Target, an HTH arsR-type domain-containing protein: MSVKEGPTEISQDDIIILAETFRLLGDASRLRILMFCMRGPRPVGDICEALDLSQSLVSHHLRLLRSARLVKSERQAKQVLYEIADTHVSHVLSDMAKHIAEEQCG

Starting minibinder: MSRYITRREIRELLEDLAYNPEVRPIAGAFVYALAKSAEKNPKYREIAEFALEQLEEIAREGGLEKYFRPFIEELRRLLEEQ

Computed backbone of the complex, before any changes:
């Protein structure tokens, strides 16, 4: 029973979207790229340098993150900048960090 | 064809997240997001409770109880207050 729920969908795009979103975050390089972009708009070169990742890998992950609407790109004259697009996911991540800190700091 | 999420897929996702140290907090964040969805719509409560139970088992099986305990305690509070 625990392994088969079949197509008894929760009939809610929210849960499916959440699961798909968090599945995308289950790649360490992709998560690191997303979290770097949460700190503000970044060109690909900065991401590659900061995370020590190849441009092909970063571009691949950014394409996936953009397709999932987790990041957006904005052309700024000379280059394309990537930044967080989904504030709900970023708020969830921030909320969980805050709750863990409550256990540590009081 | 269909856009469904199964309980098995939720368990597998939680395992993948929890057992990778670089993304481990995301396992807790996912269950948190489910719990918040259940606050808005009670029909999600069962899947949120299932996910929390799976996170507890995953933490136990992986020796991660200390790491996940504050997550699990907060998540349980959220679900009980619904």
């Amino acid at each position: 029973m625990s392994v088969k729920e079949g197509p008894t969908e929760i009939s809610q795009d929210d849960i499916i979207i959440l699961a798909e979103t968090f599945r995308l975050l289950g790649d360490a390089s992709r998560l690191r790229i997303l979290m770097f972009c949460m700190r503000g708009p970044r060109p690909v070169g900065d991401i590659c340098e900061a995370l020590d990742l190849s441009q092909s890998l970063v571009s691949h992950h950014l394409r996936l993150l953009r397709s999932a609407r987790l990041v957006k790109s904005e052309r700024q004259a000379k280059q394309v900048l990537y930044e967080i697009a989904d504030t709900h996911v970023s708020h969830v991540l921030s909320d969980m960090a805050k709750h863990i800190a409550e256990e540590q700091c009081g | 064809m269909s856009r469904y999420i199964t309980r098995r897929e939720i368990r597998e996702l939680l395992e993948d997240l929890a057992y990778n140290p670089e993304v481990r907090p995301i396992a807790g964040a996912f269950v948190y997001a489910l719990a918040k969805s259940a606050e808005k719509n009670p029909k999600y409560r069962e899947i949120a409770e299932f996910a929390l139970e799976q996170l507890e088992e995953i933490a136990r099986e992986g020796g991660l109880e200390k790491y996940f305990r504050p997550f699990i305690e907060e998540l349980r509070r959220l679900l009980e207050e619904q």

Every structure here, and every verdict on whether binding rises, falls or holds, is computed rather than measured.

## Step 1: P25F

Problem: The starting binder is my template, meaning the best design so far. If I introduce P25F, does predicted binding go down?

Solution: No, it goes up. P25, in binder helix 2, has no lasting target contact, whereas phenylalanine rests against target L93 and M96. Covering this hydrophobic patch probably helps, and removing proline may steady the helix. P25F joins the template.

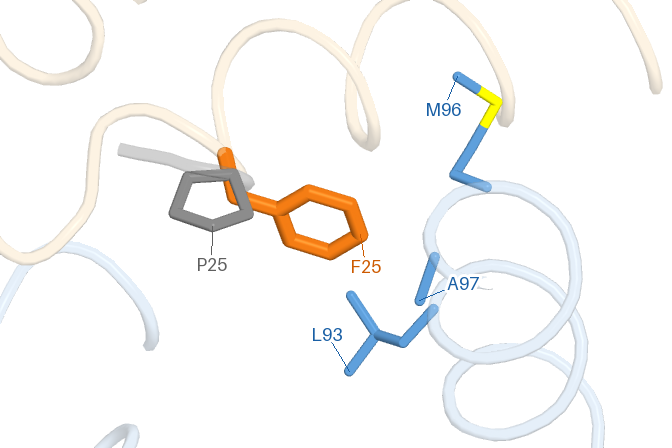
P25F, with the old side chain gray, the new one orange, and target L93, M96 and A97 blue. The close-ups each come from a single predicted structure, whose polar contacts are dashed; a bond that most other predictions lack is treated as absent in the text.

## Step 2: L13I

Problem: Does L13I reduce predicted binding to the target?

Solution: No, binding roughly holds. In binder helix 1, either of these equally sized hydrophobic residues meets target A19 and R23. Binder F25 loses its contacts, at no evident cost. The template keeps L13.

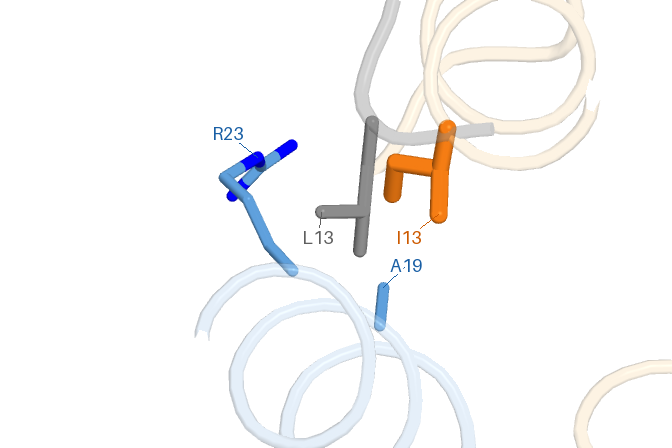
L13I beside target A19 and R23.

## Step 3: I26W

Problem: I need a binder predicted to at least match the template. Does I26W clear that bar?

Solution: No, it falls far short. I26, in binder helix 2, nestles among target F22, L25 and L31. Tryptophan is probably too bulky there, though the variant cannot be placed reliably. I26 stays.

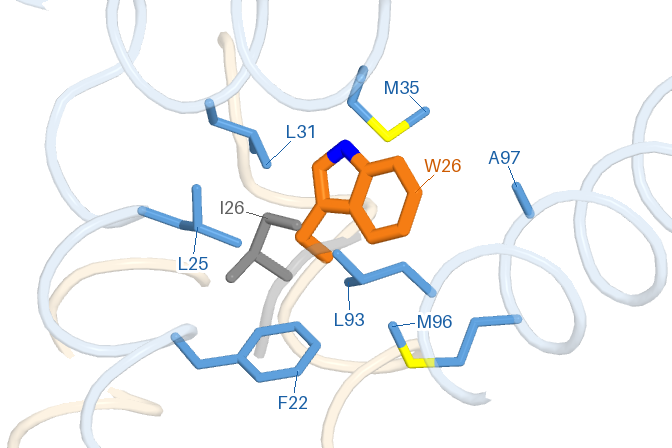
I26W among target residues including F22, L25 and L31.

## Step 4: V23K

Problem: If I introduce V23K, does modelled binding go down?

Solution: Yes, it drops sharply. V23, in a binder loop, touches target G26, D27, A28 and L31. The variant has no trustworthy pose, perhaps because a long, charged side chain cannot fit this close contact. V23 stays.

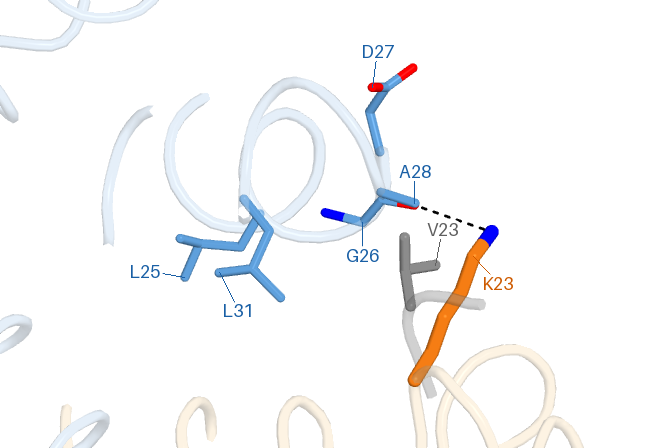
V23K near target G26, D27, A28 and L31.

## Step 5: F30L

Problem: Does F30L reduce computed binding?

Solution: Yes, greatly. F30, in binder helix 2, lies against target L18, A19 and F22. With leucine the binder's placement becomes uncertain, suggesting that this surface needs the broad aromatic ring. F30 stays.

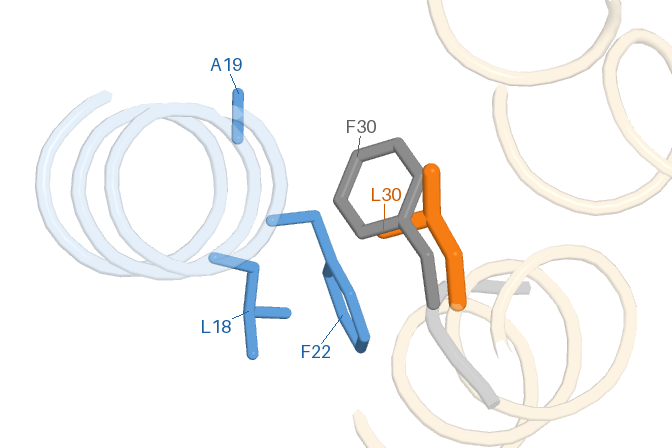
F30L facing target L18, A19 and F22.

## Step 6: F71W

Problem: Is the F71W variant expected to be at least as good as the template?

Solution: No, it falls short. Either ring reaches target M96 and I100 from binder helix 4, but the larger one may shift its neighbours: binder Y32 and E74 lose their packing with target D95 and H99, respectively. F71 stays.

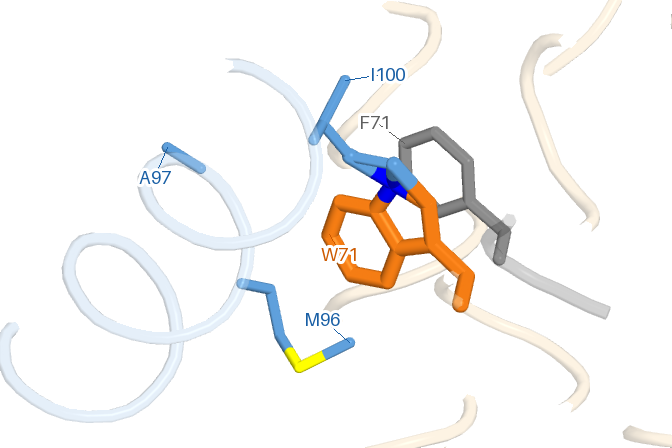
F71W beside target M96, A97 and I100.

## Step 7: R3F+L17M

Problem: If I introduce R3F+L17M, does predicted binding fall?

Solution: Yes, steeply, and no dependable pose remains. Binder loop residue R3 forms a salt bridge with target E20, which phenylalanine cannot do, while L17 in binder helix 1 only grazes target F22 and G26. Either substitution could be responsible, and neither is kept.

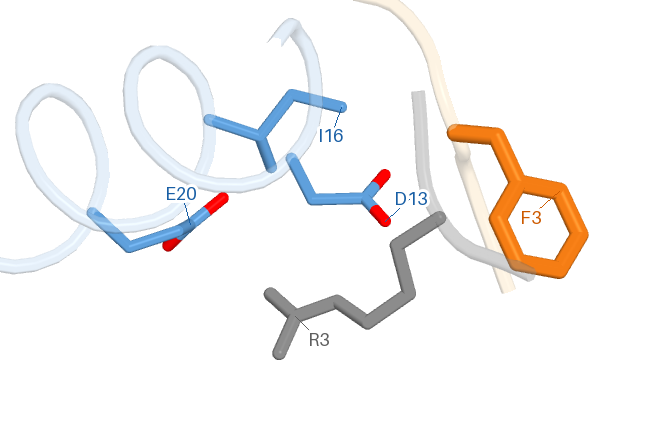
R3F near target D13, I16 and E20.

## Step 8: I5F

Problem: Does I5F reduce modelled binding?

Solution: Yes, by a wide margin. I5, in a binder loop, leans on target I16. A rigid ring may fit poorly there, but the variant's position is too uncertain to tell. I5 stays.

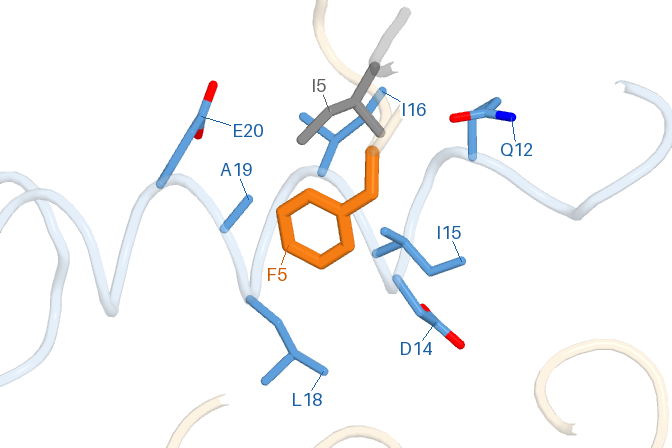
I5F overlaid on the template's pose, near target I15, I16 and A19.

## Step 9: R3K+F30V

Problem: I need predicted binding no weaker than the template's. Does R3K+F30V deliver it?

Solution: No, it falls far short, with no reliable placement. Lysine retains the positive charge that binder R3 offers target E20, while valine removes the ring covering target L18, A19 and F22. Step 5 makes F30V the likelier cause, though R3K is not tested alone. Neither is kept.

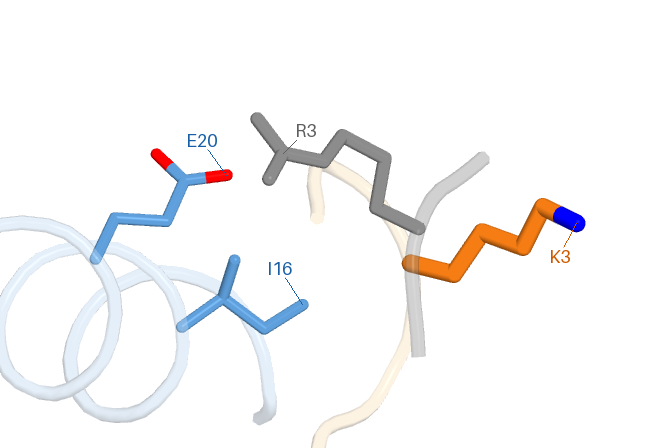
R3K overlaid on the template's pose, with target I16 and E20.

## Step 10: F25I

Problem: If I introduce F25I, does computed binding go down?

Solution: No, it holds about steady. Isoleucine keeps target M96 and trades target L93 for A97 and I100, although binder Y32 loses its hydrogen bond to target D95. Hydrophobicity seems to matter more here than aromaticity. F25 stays.

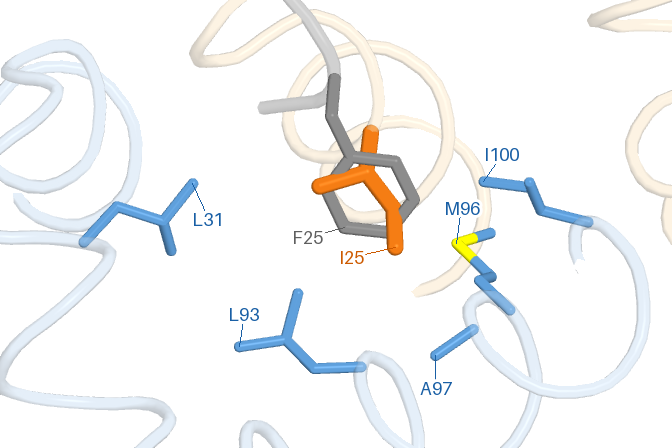
F25I with target L93, M96, A97 and I100.

## Step 11: F25Y

Problem: Does F25Y reduce predicted binding?

Solution: Yes, severely, leaving no convincing pose. Tyrosine adds just a hydroxyl to the ring that meets target L93 and M96. That polar group may lack room or a hydrogen-bond partner in this greasy patch. F25 stays.

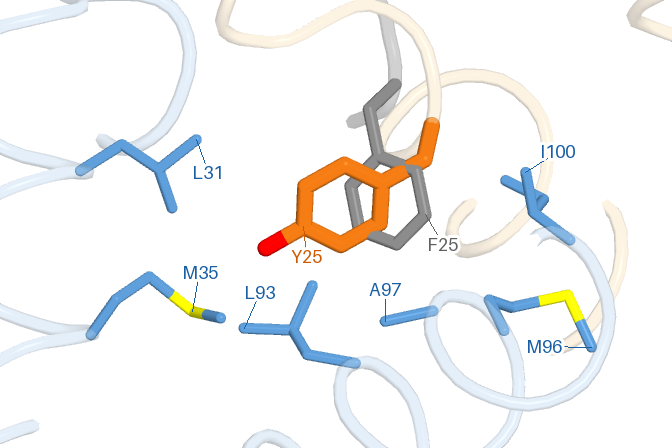
F25Y among target L31, M35, L93 and M96.

## Step 12: I26L

Problem: The template sets the bar for predicted binding. Does I26L clear it?

Solution: Yes, and surpasses it. Leucine touches target F22, L25 and L31, as isoleucine does, so these contacts do not explain the gain. It may suit the helix or the pocket's shape better, without tryptophan's bulk. I26L joins the template.

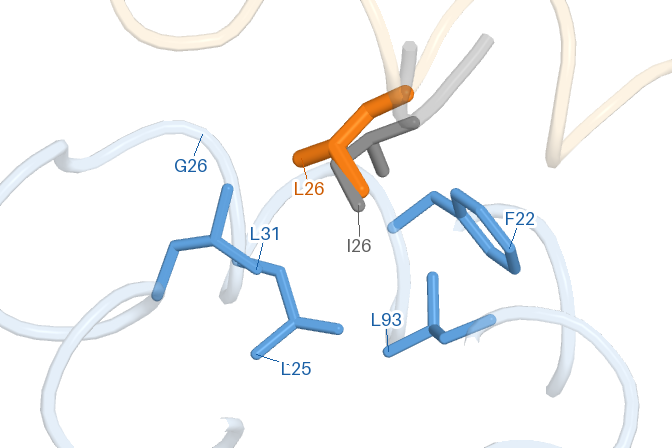
I26L beside target F22, L25 and L31.

## Step 13: A33S

Problem: If I introduce A33S, does modelled binding go down?

Solution: Yes, it drops. A33, in binder helix 2, sits against target L18 and V92, and serine keeps only L18. Its hydroxyl is probably unwelcome between these nonpolar side chains. A33 stays.

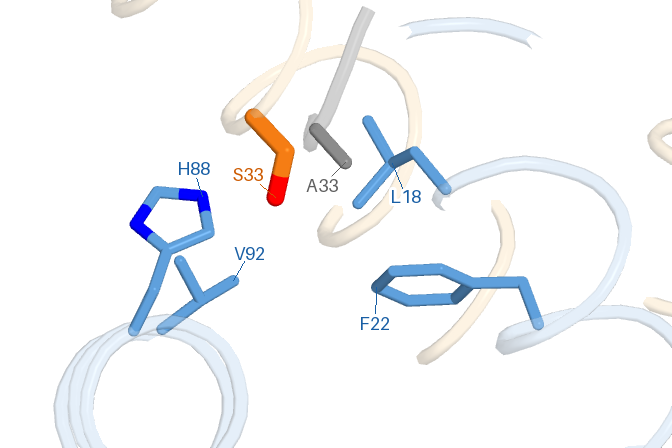
A33S with target L18, F22, H88 and V92.

## Step 14: F25Y+Y32N

Problem: Does F25Y+Y32N reduce computed binding?

Solution: Yes, drastically, and the complex cannot be modelled with confidence. Y32, in binder helix 2, covers target V92 and M96 and hydrogen-bonds to target D95. Asparagine may be too short for this, but F25Y, already harmful alone, could explain the drop. Neither is kept.

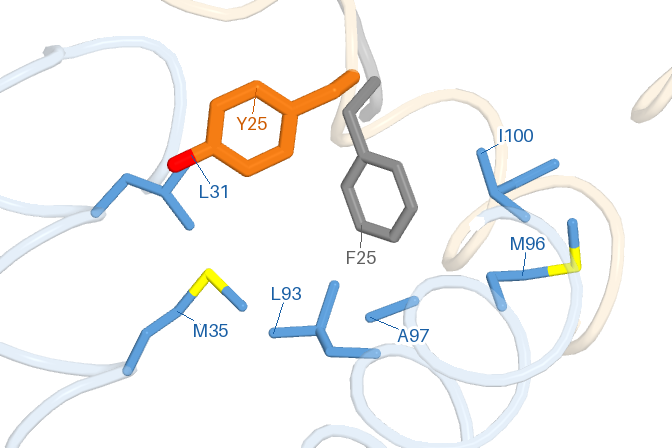
F25Y overlaid on the template's pose, near target L93, M96 and A97.

## Step 15: L34V+E74K

Problem: I need a variant expected to bind at least as well as the template. Does L34V+E74K qualify?

Solution: Yes, it does better. In binder helix 2, the smaller V34 keeps target I15 but releases target L18. In binder helix 4, K74 retains target H99 and adds target M96, plausibly through its long aliphatic stem. Binder P70 also gains a backbone hydrogen bond to target H99. Neither substitution can be credited alone, and both join the template.

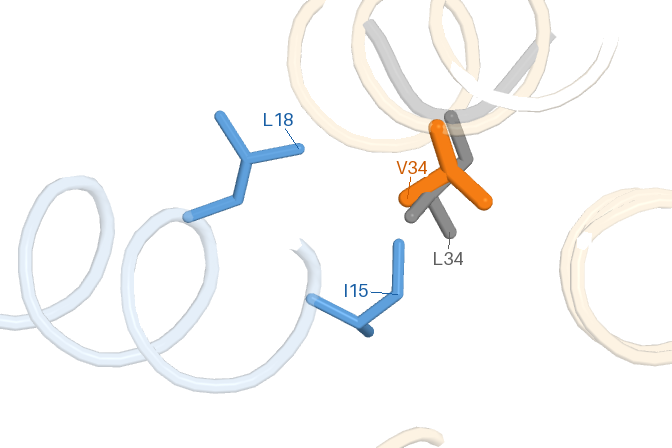
L34V next to target I15 and L18.

## Step 16: L13Q+Y32W

Problem: If I introduce L13Q+Y32W, does predicted binding go down?

Solution: Yes, it plunges. Binder Q13 gains a hydrogen bond to the backbone of target A19 but loses target R23. Binder W32 keeps target M96 while giving up target V92 and the hydrogen bond to target D95. Either substitution's losses may matter, and the template is unchanged.

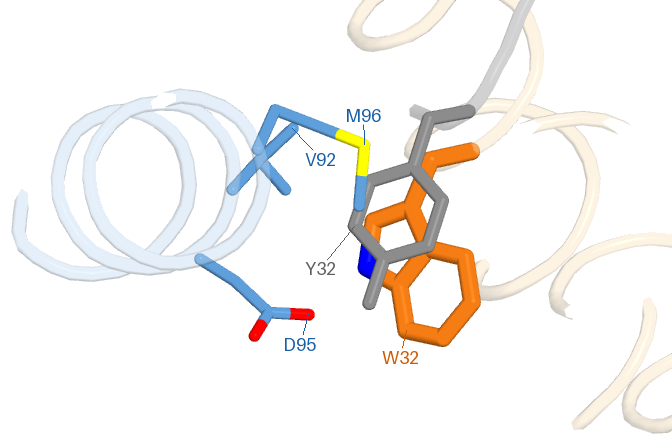
Y32W facing target V92, D95 and M96.

## What this target wants

The best design carries P25F+I26L+L34V+E74K and is predicted to bind far better than the start.

Its sequence: MSRYITRREIRELLEDLAYNPEVRFLAGAFVYAVAKSAEKNPKYREIAEFALEQLEEIAREGGLEKYFRPFIEKLRRLLEEQ

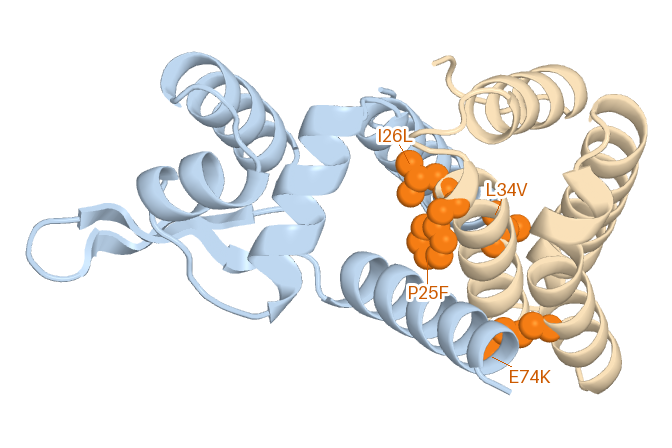
The final complex, with the target pale blue, the binder pale orange and the substituted side chains as orange spheres.

The predictions favor a hydrophobic face on binder helix 2, set against target L18, F22, L31, V92 and M96. On the binder, that means phenylalanine or isoleucine at 25, leucine at 26, phenylalanine at 30 and alanine at 33, with Y32 hydrogen-bonding to target D95. Around this core, they favor aliphatic binder residues at 5, 13 and 23, phenylalanine at 71, and V34 together with K74.

They disfavor larger rings at binder positions 5, 26 and 71, a smaller side chain at 30, lysine at 23, and hydroxyl groups at 25 or 33.